# Editing a 72-residue minibinder against a DUF6879 domain-containing protein

The target is a DUF6879 domain-containing protein from Actinomycetota.

Target sequence: MSDATARGVSFRRARVVSEPASAYIRYEHACTYQNVAAGELVRWLPRRKASDLALPGNDFWLFDERLIMWNHFTGEGASAGPEMDEREDVAKFCAAAFDAVWERATPHEEYGI

Starting design: SSFSLGPISKEERERRQREAVKFLMENGLVTAEEIQAGGPLRVELPSGRIQHVMPNDLDVAKTLVEYERAQQ

Computed backbone of the complex, before any changes:
Amino acid sequence: MSDATARGVSFRRARVVSEPASAYIRYEHACTYQNVAAGELVRWLPRRKASDLALPGNDFWLFDERLIMWNHFTGEGASAGPEMDEREDVAKFCAAAFDAVWERATPHEEYGI
Amino acid sequence: SSFSLGPISKEERERRQREAVKFLMENGLVTAEEIQAGGPLRVELPSGRIQHVMPNDLDVAKTLVEYERAQQ
Repeated sequence: MSDATARGVSFRRARVVSEPASAYIRYEHACTYQNVAAGELVRWLPRRKASDLALPGNDFWLFDERLIMWNHFTGEGASAGPEMDEREDVAKFCAAAFDAVWERATPHEEYGI
Repeated sequence: SSFSLGPISKEERERRQREAVKFLMENGLVTAEEIQAGGPLRVELPSGRIQHVMPNDLDVAKTLVEYERAQQ
């Protein structure tokens, strides 16, 4: 249940990144103070620390642990559109993967890039 | 919750943001004042449900509106 005008509602963002970071990831990191100032919880995990995790193959948003929005990319790295997905077993997989990353990941304010 | 394994280009992100702002404002779902306030925005979906999104994720809000319209 999401109501950002209600007290204590948080948005969580987990980023799994290769190090040393690309220019694009450095740009994303530099802009993230805006998300944190707006109340989003942002954490970063080096990809080498995720070797034993079962992760979805694509970037995603997960709403209410139910609705998935996949973010696809072309081979050149451009957006290839969103794809919506409501399969319950896939949403549970995404939720578990997110939590596993979240538990290992470093808060934005503590993650040096 | 957002999970990312790979980057999107800066140019593509900026283009998606501009298209989303245009779409949401034209449909009366956000105002310029709300965008400039810099906090979470409340977007009313076609179902009547309120989706909260961060200012940098307005393309997500646009996608949700379009998805629910197609379900109608």

Every structure and every binding effect described here is computed from predicted models; none of it has been measured in a laboratory.

1. The first design carries M54Y/L64Q, made on the starting design, which serves as the first reference. Met54 sits in a binder loop, against target Phe11, Ala38, Gly39 and Glu40. Leu64 is on the binder's last helix, where it covers target Phe63 and Met69. Taken on its own, this pair of edits is predicted to disfavor binding, so the starting design stays the reference. The model of the new interface is too uncertain to read contacts from. A plausible reason is that Gln64 puts a polar side chain where a greasy one had greasy neighbors, but the two edits are not separated here.

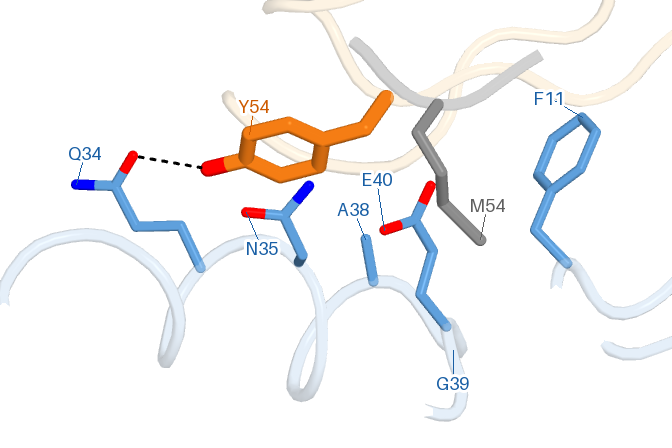
Close-up of M54Y, with the old side chain in gray, the new one in orange and target residues Phe11, Gln34, Asn35, Ala38, Gly39 and Glu40 in blue. These views use one predicted model apiece and draw its polar contacts as dashes; the text counts only contacts that most of the models share.

2. The next design is S2H/G39H. Ser2 lies on the binder's first strand. Its backbone hydrogen-bonds with the backbone of target Arg12 and Ala14, and the residue also hydrogen-bonds to target Arg13 and rests against Arg13 and Trp61. Gly39, in a loop, only grazes target Ala38. For the S2H/G39H variant, the interface with the target is predicted to bind better, and this design becomes the reference. His2 keeps all of serine's contacts, and His39 adds just a light touch on target Met1. Nearby, binder Phe3 now reaches target Phe98, and binder Leu5 reaches Gly57. Perhaps the larger, aromatic histidine fills more space beside Trp61, though the gain belongs to the pair.

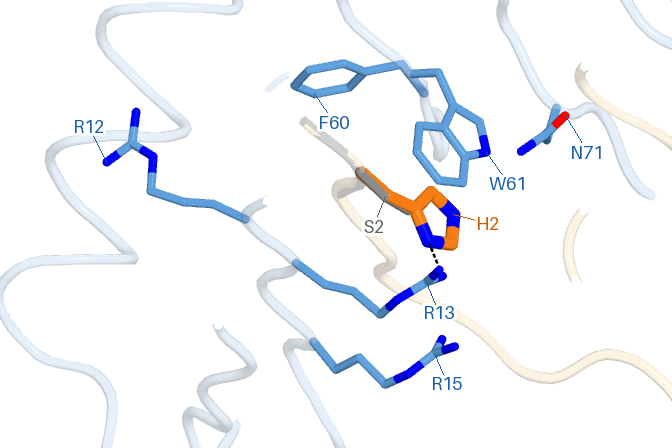
Close-up of S2H, with target residues Arg12, Arg13, Arg15, Phe60, Trp61 and Asn71.

3. A change is made to the binder: G6K/P7V, both in the loop after the first strand. Gly6 hydrogen-bonds through its backbone to target Asp59, and Pro7 lightly touches target Tyr24, Phe73 and Gly77. The predicted outcome for binding is no real change, and the reference stays. Lys6 keeps the backbone bond and lies along Asp59 and Phe73, while Val7 settles on Tyr24 and Ile25. Binder Leu5 lets go of Gly57. The new contacts and the lost one may roughly cancel.

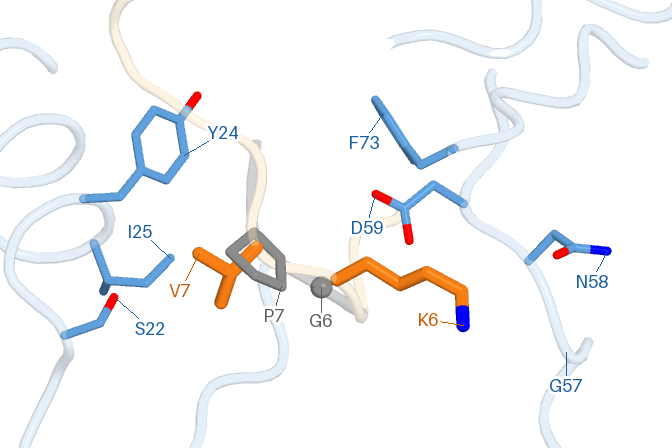
Close-up of G6K and P7V, with target residues Ser22, Tyr24, Ile25, Gly57, Asn58, Asp59 and Phe73.

4. Now three edits arrive together: S1N/I8V/D57G. Ser1 pairs backbone to backbone with target Leu62 and sits on Phe98. Ile8, in the loop, covers target Tyr24 and Phe73. Asp57, in a later loop, forms a salt bridge with target Arg13 and touches Trp61, although it also lies near the like-charged Glu40. What is modeled in this case is a triple edit, and it appears to impair binding to the target severely. The reference is unchanged. No new contacts can be read reliably. Glycine has no side chain with which to hold Arg13, so the lost salt bridge is a likely contributor, but the shares of the three edits remain unknown.

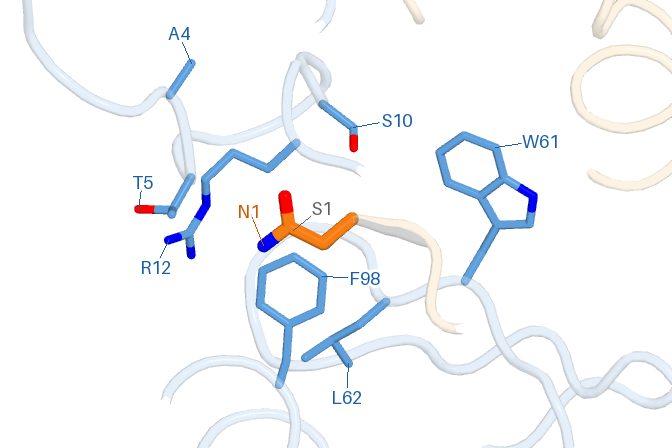
Close-up of S1N, with target residues Ala4, Thr5, Ser10, Arg12, Trp61, Leu62 and Phe98.

5. This design is F3M/R13F. Phe3, on the first strand, nestles among target Val16, Leu55, Phe60, Phe98 and Val101, and its backbone pairs with that of Phe60. Binder Arg13, on the first helix, forms a salt bridge with target Glu28. Due to F3M/R13F, the interaction is predicted to be essentially undisturbed, and the reference stays. Met3 keeps the backbone pairing and touches Phe60, Ala97, Phe98 and Val101. Phe13 gives up the salt bridge and only brushes Tyr24, and Leu5 again loses Gly57. Methionine is also large and greasy, which may be why it is tolerated at position 3.

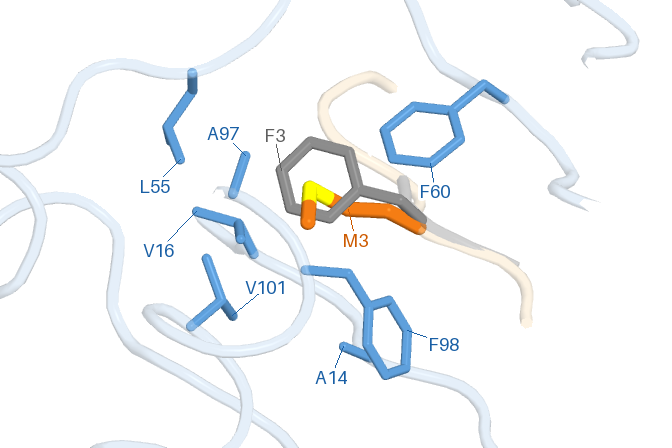
Close-up of F3M, with target residues Ala14, Val16, Leu55, Phe60, Ala97, Phe98 and Val101.

6. Next comes L5S/S9L/K10M, running from the loop into the first helix. Leu5 touches target Val16 and Gly57, and its backbone hydrogen-bonds to Arg47 and Asp59. Ser9 skims Tyr24 and Gly77, and Lys10 lies on Tyr27. The L5S/S9L/K10M change seems to do nothing much to predicted binding, and the reference holds. The binder shifts its position, however. Ser5 has no lasting contact, Leu9 grazes only Gly77, and Met10 touches both Tyr24 and Tyr27. His2 loses its bonds to Arg12 and Arg13. With the whole placement moved, the contacts do not show why the prediction comes out level.

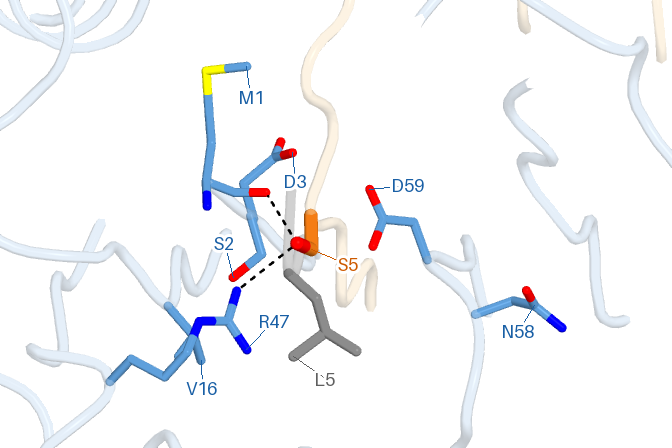
Close-up of L5S, with target residues Met1, Ser2, Asp3, Val16, Arg47, Asn58 and Asp59.

7. Here the design is F3Y/P7E/I8A. In the reference, Phe3 fills its greasy pocket of Val16, Leu55, Phe60, Phe98 and Val101, Pro7 has only faint contacts, and Ile8 covers target Tyr24 and Phe73. Taken on its own, this triple edit is predicted to favor binding, and it becomes the reference. Tyr3 keeps Val16 and Phe60, along with the backbone pairing, but loses the other three neighbors. Glu7 hydrogen-bonds to target Ser22. Ala8, though smaller, still meets Tyr24 and Phe73, while Leu5 loses Gly57. The new polar contact at Ser22 may help, but nothing here isolates it.

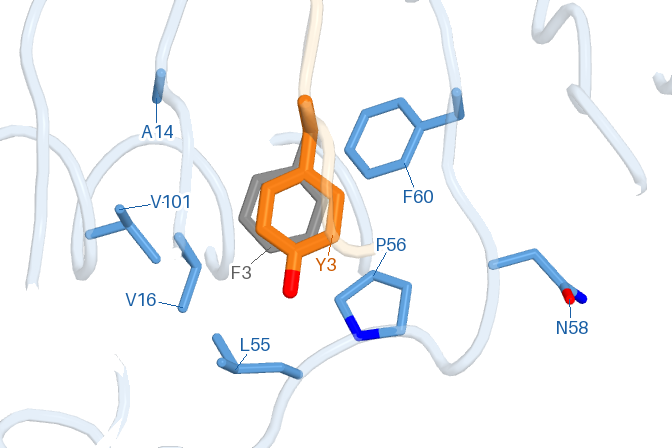
Close-up of F3Y, with target residues Ala14, Val16, Leu55, Pro56, Asn58, Phe60 and Val101.

8. A single edit follows: Y3F, which restores phenylalanine while Glu7 and Ala8 stay. The reference's Tyr3 touches target Val16 and Phe60 and pairs with Phe60 through its backbone. For the Y3F variant, the interface with the target is predicted to bind better still, and the design becomes the reference. Phe3 regains Leu55, Phe98 and Val101. Elsewhere, binder His52 touches Val9, and Ser4 drops a hydrogen bond to Asp59. The likely reason is that a ring without a hydroxyl suits these greasy neighbors. It also suggests that the previous gain came from P7E, I8A or both, rather than from tyrosine.

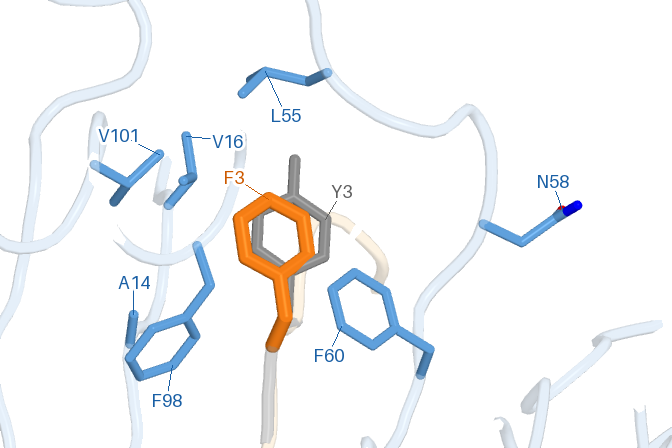
Close-up of Y3F, with target residues Ala14, Val16, Leu55, Asn58, Phe60, Phe98 and Val101.

9. A change is made to the binder: S4N, alone. Ser4, at the end of the first strand, pairs through its backbone with target Ala14 and Val16 and hydrogen-bonds to Arg15. The predicted outcome for binding is a decline, and the reference is kept. Asn4 holds every one of those bonds, adds one to Asp59 and lies against Arg15. On contacts alone it looks richer, so they do not explain the loss. The extra bulk may simply fit less well.

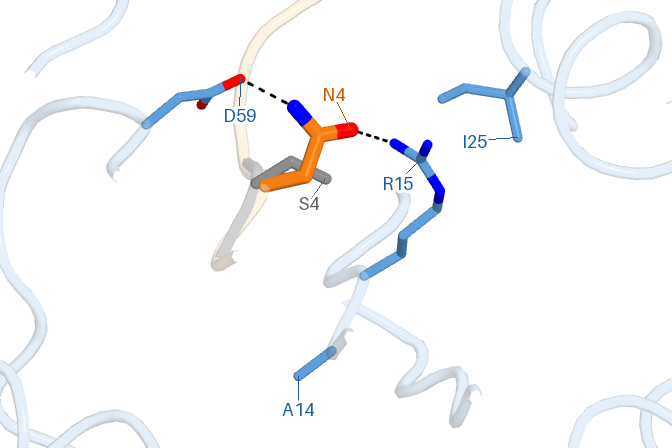
Close-up of S4N, with target residues Ala14, Arg15, Ile25 and Asp59.

10. Another lone edit, S1D, returns to the first residue, where serine pairs with the backbone of target Leu62 and rests on Phe98. What is modeled in this case is S1D, and it appears to impair binding to the target badly, so the reference stands. Asp1 keeps the pairing and the contact with Phe98, and even gains a salt bridge with target Arg12. Ser4 also gains a hydrogen bond to Asp59. The listed contacts do not account for the drop. One possibility is that a charge is costly next to the greasy Phe98.

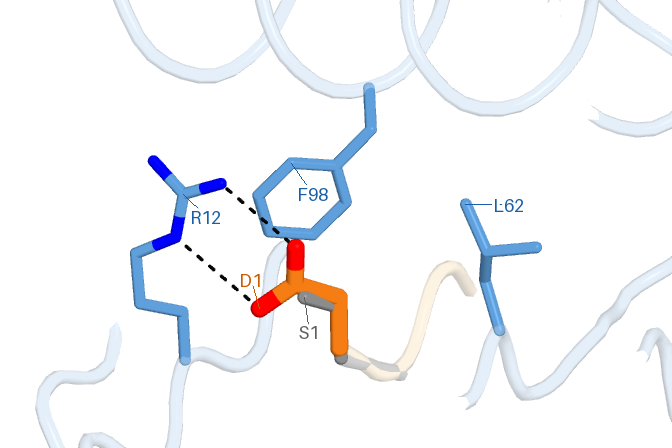
Close-up of S1D, with target residues Arg12, Leu62 and Phe98.

11. This design is E14Y/N56K. Glu14, on the first helix, hydrogen-bonds to target Tyr27, and Asn56, in a loop, hydrogen-bonds to target Asn35. Due to E14Y/N56K, the interaction is predicted to be heavily undermined, and the reference remains. Tyr14 merely brushes Tyr27, and Lys56 hovers near Glu28, Cys31 and Asn35 without a firm contact. Binder Pro40 also loses target Ser2 and Phe11, and Ser4 exchanges its bond to Arg15 for one to Asp59. The loss of two polar bonds is a reasonable explanation, with the blame unassigned between the edits.

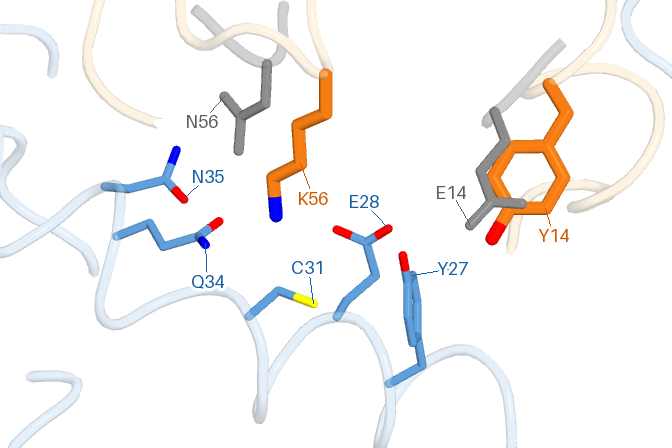
Close-up of E14Y and N56K, with target residues Tyr27, Glu28, Cys31, Gln34 and Asn35.

12. K10I is tested by itself. Lys10, on the first helix, lies on target Tyr27. The K10I change seems to do nothing appreciable to predicted binding, and the reference stays. Ile10 touches both Tyr24 and Tyr27, and binder Ser9 gains a backbone pairing with Gly77. Lysine's long carbon chain can already cover a tyrosine ring, which may be why a fully greasy side chain adds so little.

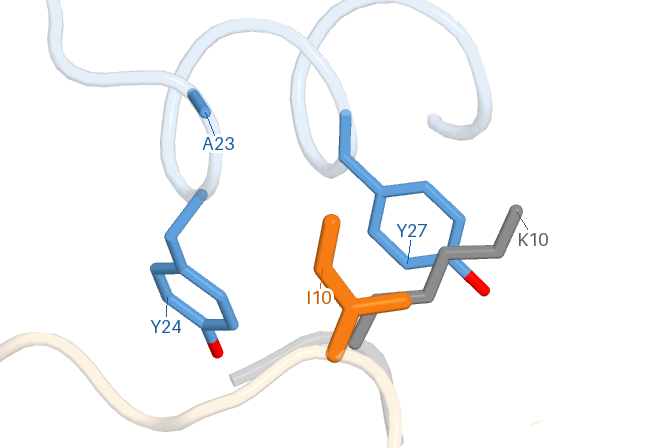
Close-up of K10I, with target residues Ala23, Tyr24 and Tyr27.

13. The next design is S4F/L64Q. Ser4 makes its backbone pairings with Ala14 and Val16 and its bond to Arg15. Leu64 covers target Phe63 and Met69. Taken on its own, this pair is predicted to disfavor binding strongly, leaving the reference in place. The modeled interface is too unsure to describe. Phenylalanine is far bulkier than serine and cannot form its side-chain hydrogen bonds, while Gln64 is again polar in a greasy spot. Either could contribute.

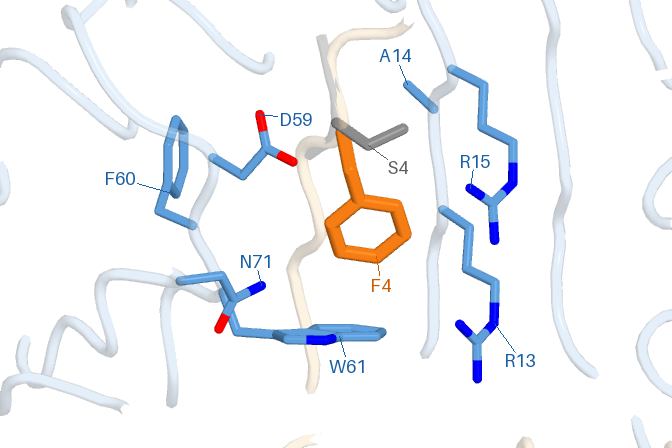
Close-up of S4F, with target residues Arg13, Ala14, Arg15, Asp59, Phe60, Trp61 and Asn71.

14. Three edits come together in S1Y/F3I/T63L. Ser1 and Phe3 hold their usual places, one by Leu62 and Phe98, the other among Val16, Leu55, Phe60, Phe98 and Val101. Thr63, on the last helix, touches target Met69 and Pro82. For the S1Y/F3I/T63L variant, the interface with the target is predicted to bind much worse, and the reference stays. Again, no dependable contacts emerge. Tyr1 may be too large for a place held by serine, but the edits cannot be told apart.

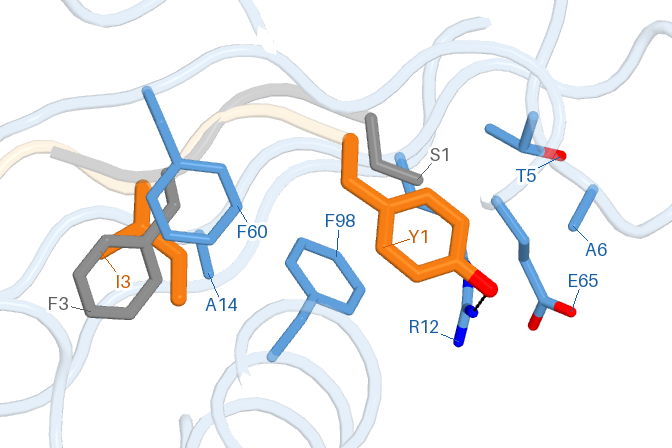
Close-up of S1Y and F3I, with target residues Thr5, Ala6, Arg12, Ala14, Phe60, Glu65 and Phe98.

15. A change is made to the binder: G6S/Y67W. Gly6 offers target Asp59 a backbone hydrogen bond. Tyr67, on the last helix, touches Met84 and hydrogen-bonds to Glu86. The predicted outcome for binding is an improvement, and this design becomes the reference. Ser6 keeps the backbone bond, adds another hydrogen bond to Asp59 and meets Phe73. Trp67 gives up the bond to Glu86 but covers Leu67, Met84 and Glu86. Phe3 loses Phe98. Tryptophan's larger aromatic surface and serine's polar group both look suitable, though their effects are not separated.

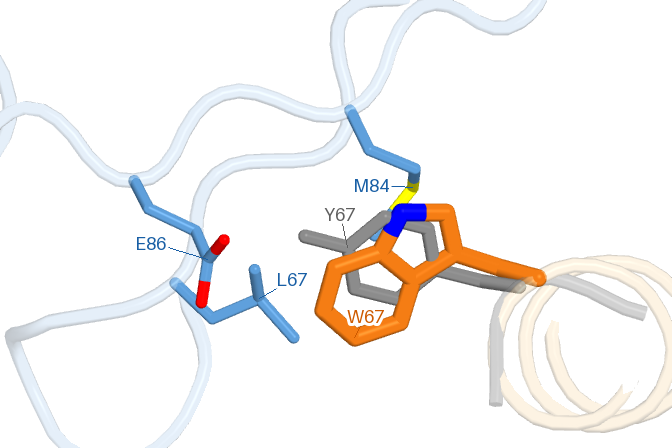
Close-up of Y67W, with target residues Leu67, Met84 and Glu86.

16. This design is E14D/R49H/M54Q. Glu14 hydrogen-bonds to target Tyr27, Arg49 on the third strand forms a salt bridge with target Asp64, and Met54 touches Phe11, Ala38 and Glu40. What is modeled in this case is all three edits at once, and they appear to impair binding to the target. The reference is retained. Asp14 keeps the bond to Tyr27, but His49 finds no stable partner. Gln54 hydrogen-bonds to Glu40 and leaves Phe11 and Ala38. The lost salt bridge is one likely cost, and the lost greasy contact may be another.

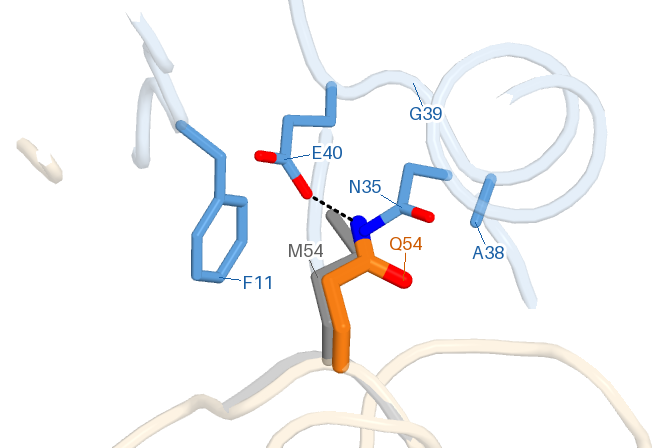
Close-up of M54Q, with target residues Phe11, Asn35, Ala38, Gly39 and Glu40.

17. The design here is A8R/R13H/M54Y. Ala8 rests on target Tyr24 and Phe73, binder Arg13 forms its salt bridge with Glu28, and Met54 sits on Phe11, Ala38 and Glu40. Due to A8R/R13H/M54Y, the interaction is predicted to be severely undermined, and the reference is not replaced. Arg8 keeps its neighbors and gains a salt bridge with Asp59. Tyr54 keeps its own and hydrogen-bonds to the backbone of Glu40. His13 only skims Tyr27 and Glu28, and Pro40 loses Phe11. The lost salt bridge may matter, but the contacts do not explain so large a drop.

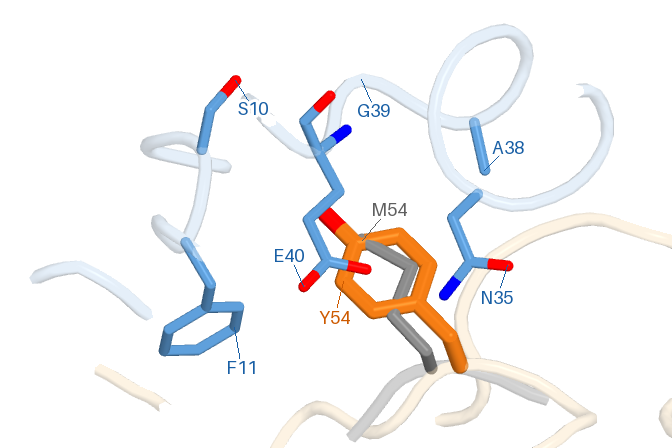
Close-up of M54Y, with target residues Ser10, Phe11, Asn35, Ala38, Gly39 and Glu40.

The best design overall is the one from paragraph 15. It differs from the start by S2H/G6S/P7E/I8A/G39H/Y67W, and its predicted binding is far better than the starting design's.

Final design: SHFSLSEASKEERERRQREAVKFLMENGLVTAEEIQAGHPLRVELPSGRIQHVMPNDLDVAKTLVEWERAQQ

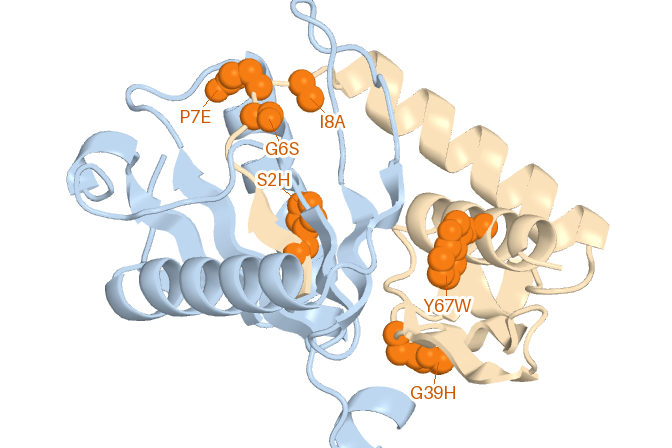
The whole final complex, with the target in pale blue, the binder in pale orange and the side chains that differ from the start as orange spheres.

So what does this target want from a binder? The predictions favor a first strand that pairs with the target's own strand, with small serines at positions 1 and 4. S1D and S4N each lose when tested alone. Position 3 wants a large, greasy side chain: phenylalanine beats tyrosine directly, and methionine is tolerated in company. Histidine at 2 comes with a gain, but only alongside G39H.

In the following loop, serine at 6, glutamate at 7 and alanine at 8 all belong to improved designs, though none is proven individually. Position 10 is forgiving, since isoleucine does as well as lysine there.

On the last helix, the predictions favor leucine at 64 over target Phe63 and Met69, and tryptophan at 67 over Leu67 and Met84. Both L64Q designs lose, and Y67W appears only with G6S. Met54 is best left alone for now, as every design that changes it loses, always with other edits present. The same caution covers Arg49 and Asp57, whose salt bridges reach target Asp64 and Arg13.

What to avoid is bulk or charge at position 1, larger side chains at position 4, and polar replacements on the greasy face of the last helix. A longer list of contacts is also no guarantee: S4N and S1D both add bonds, and both are predicted to bind worse.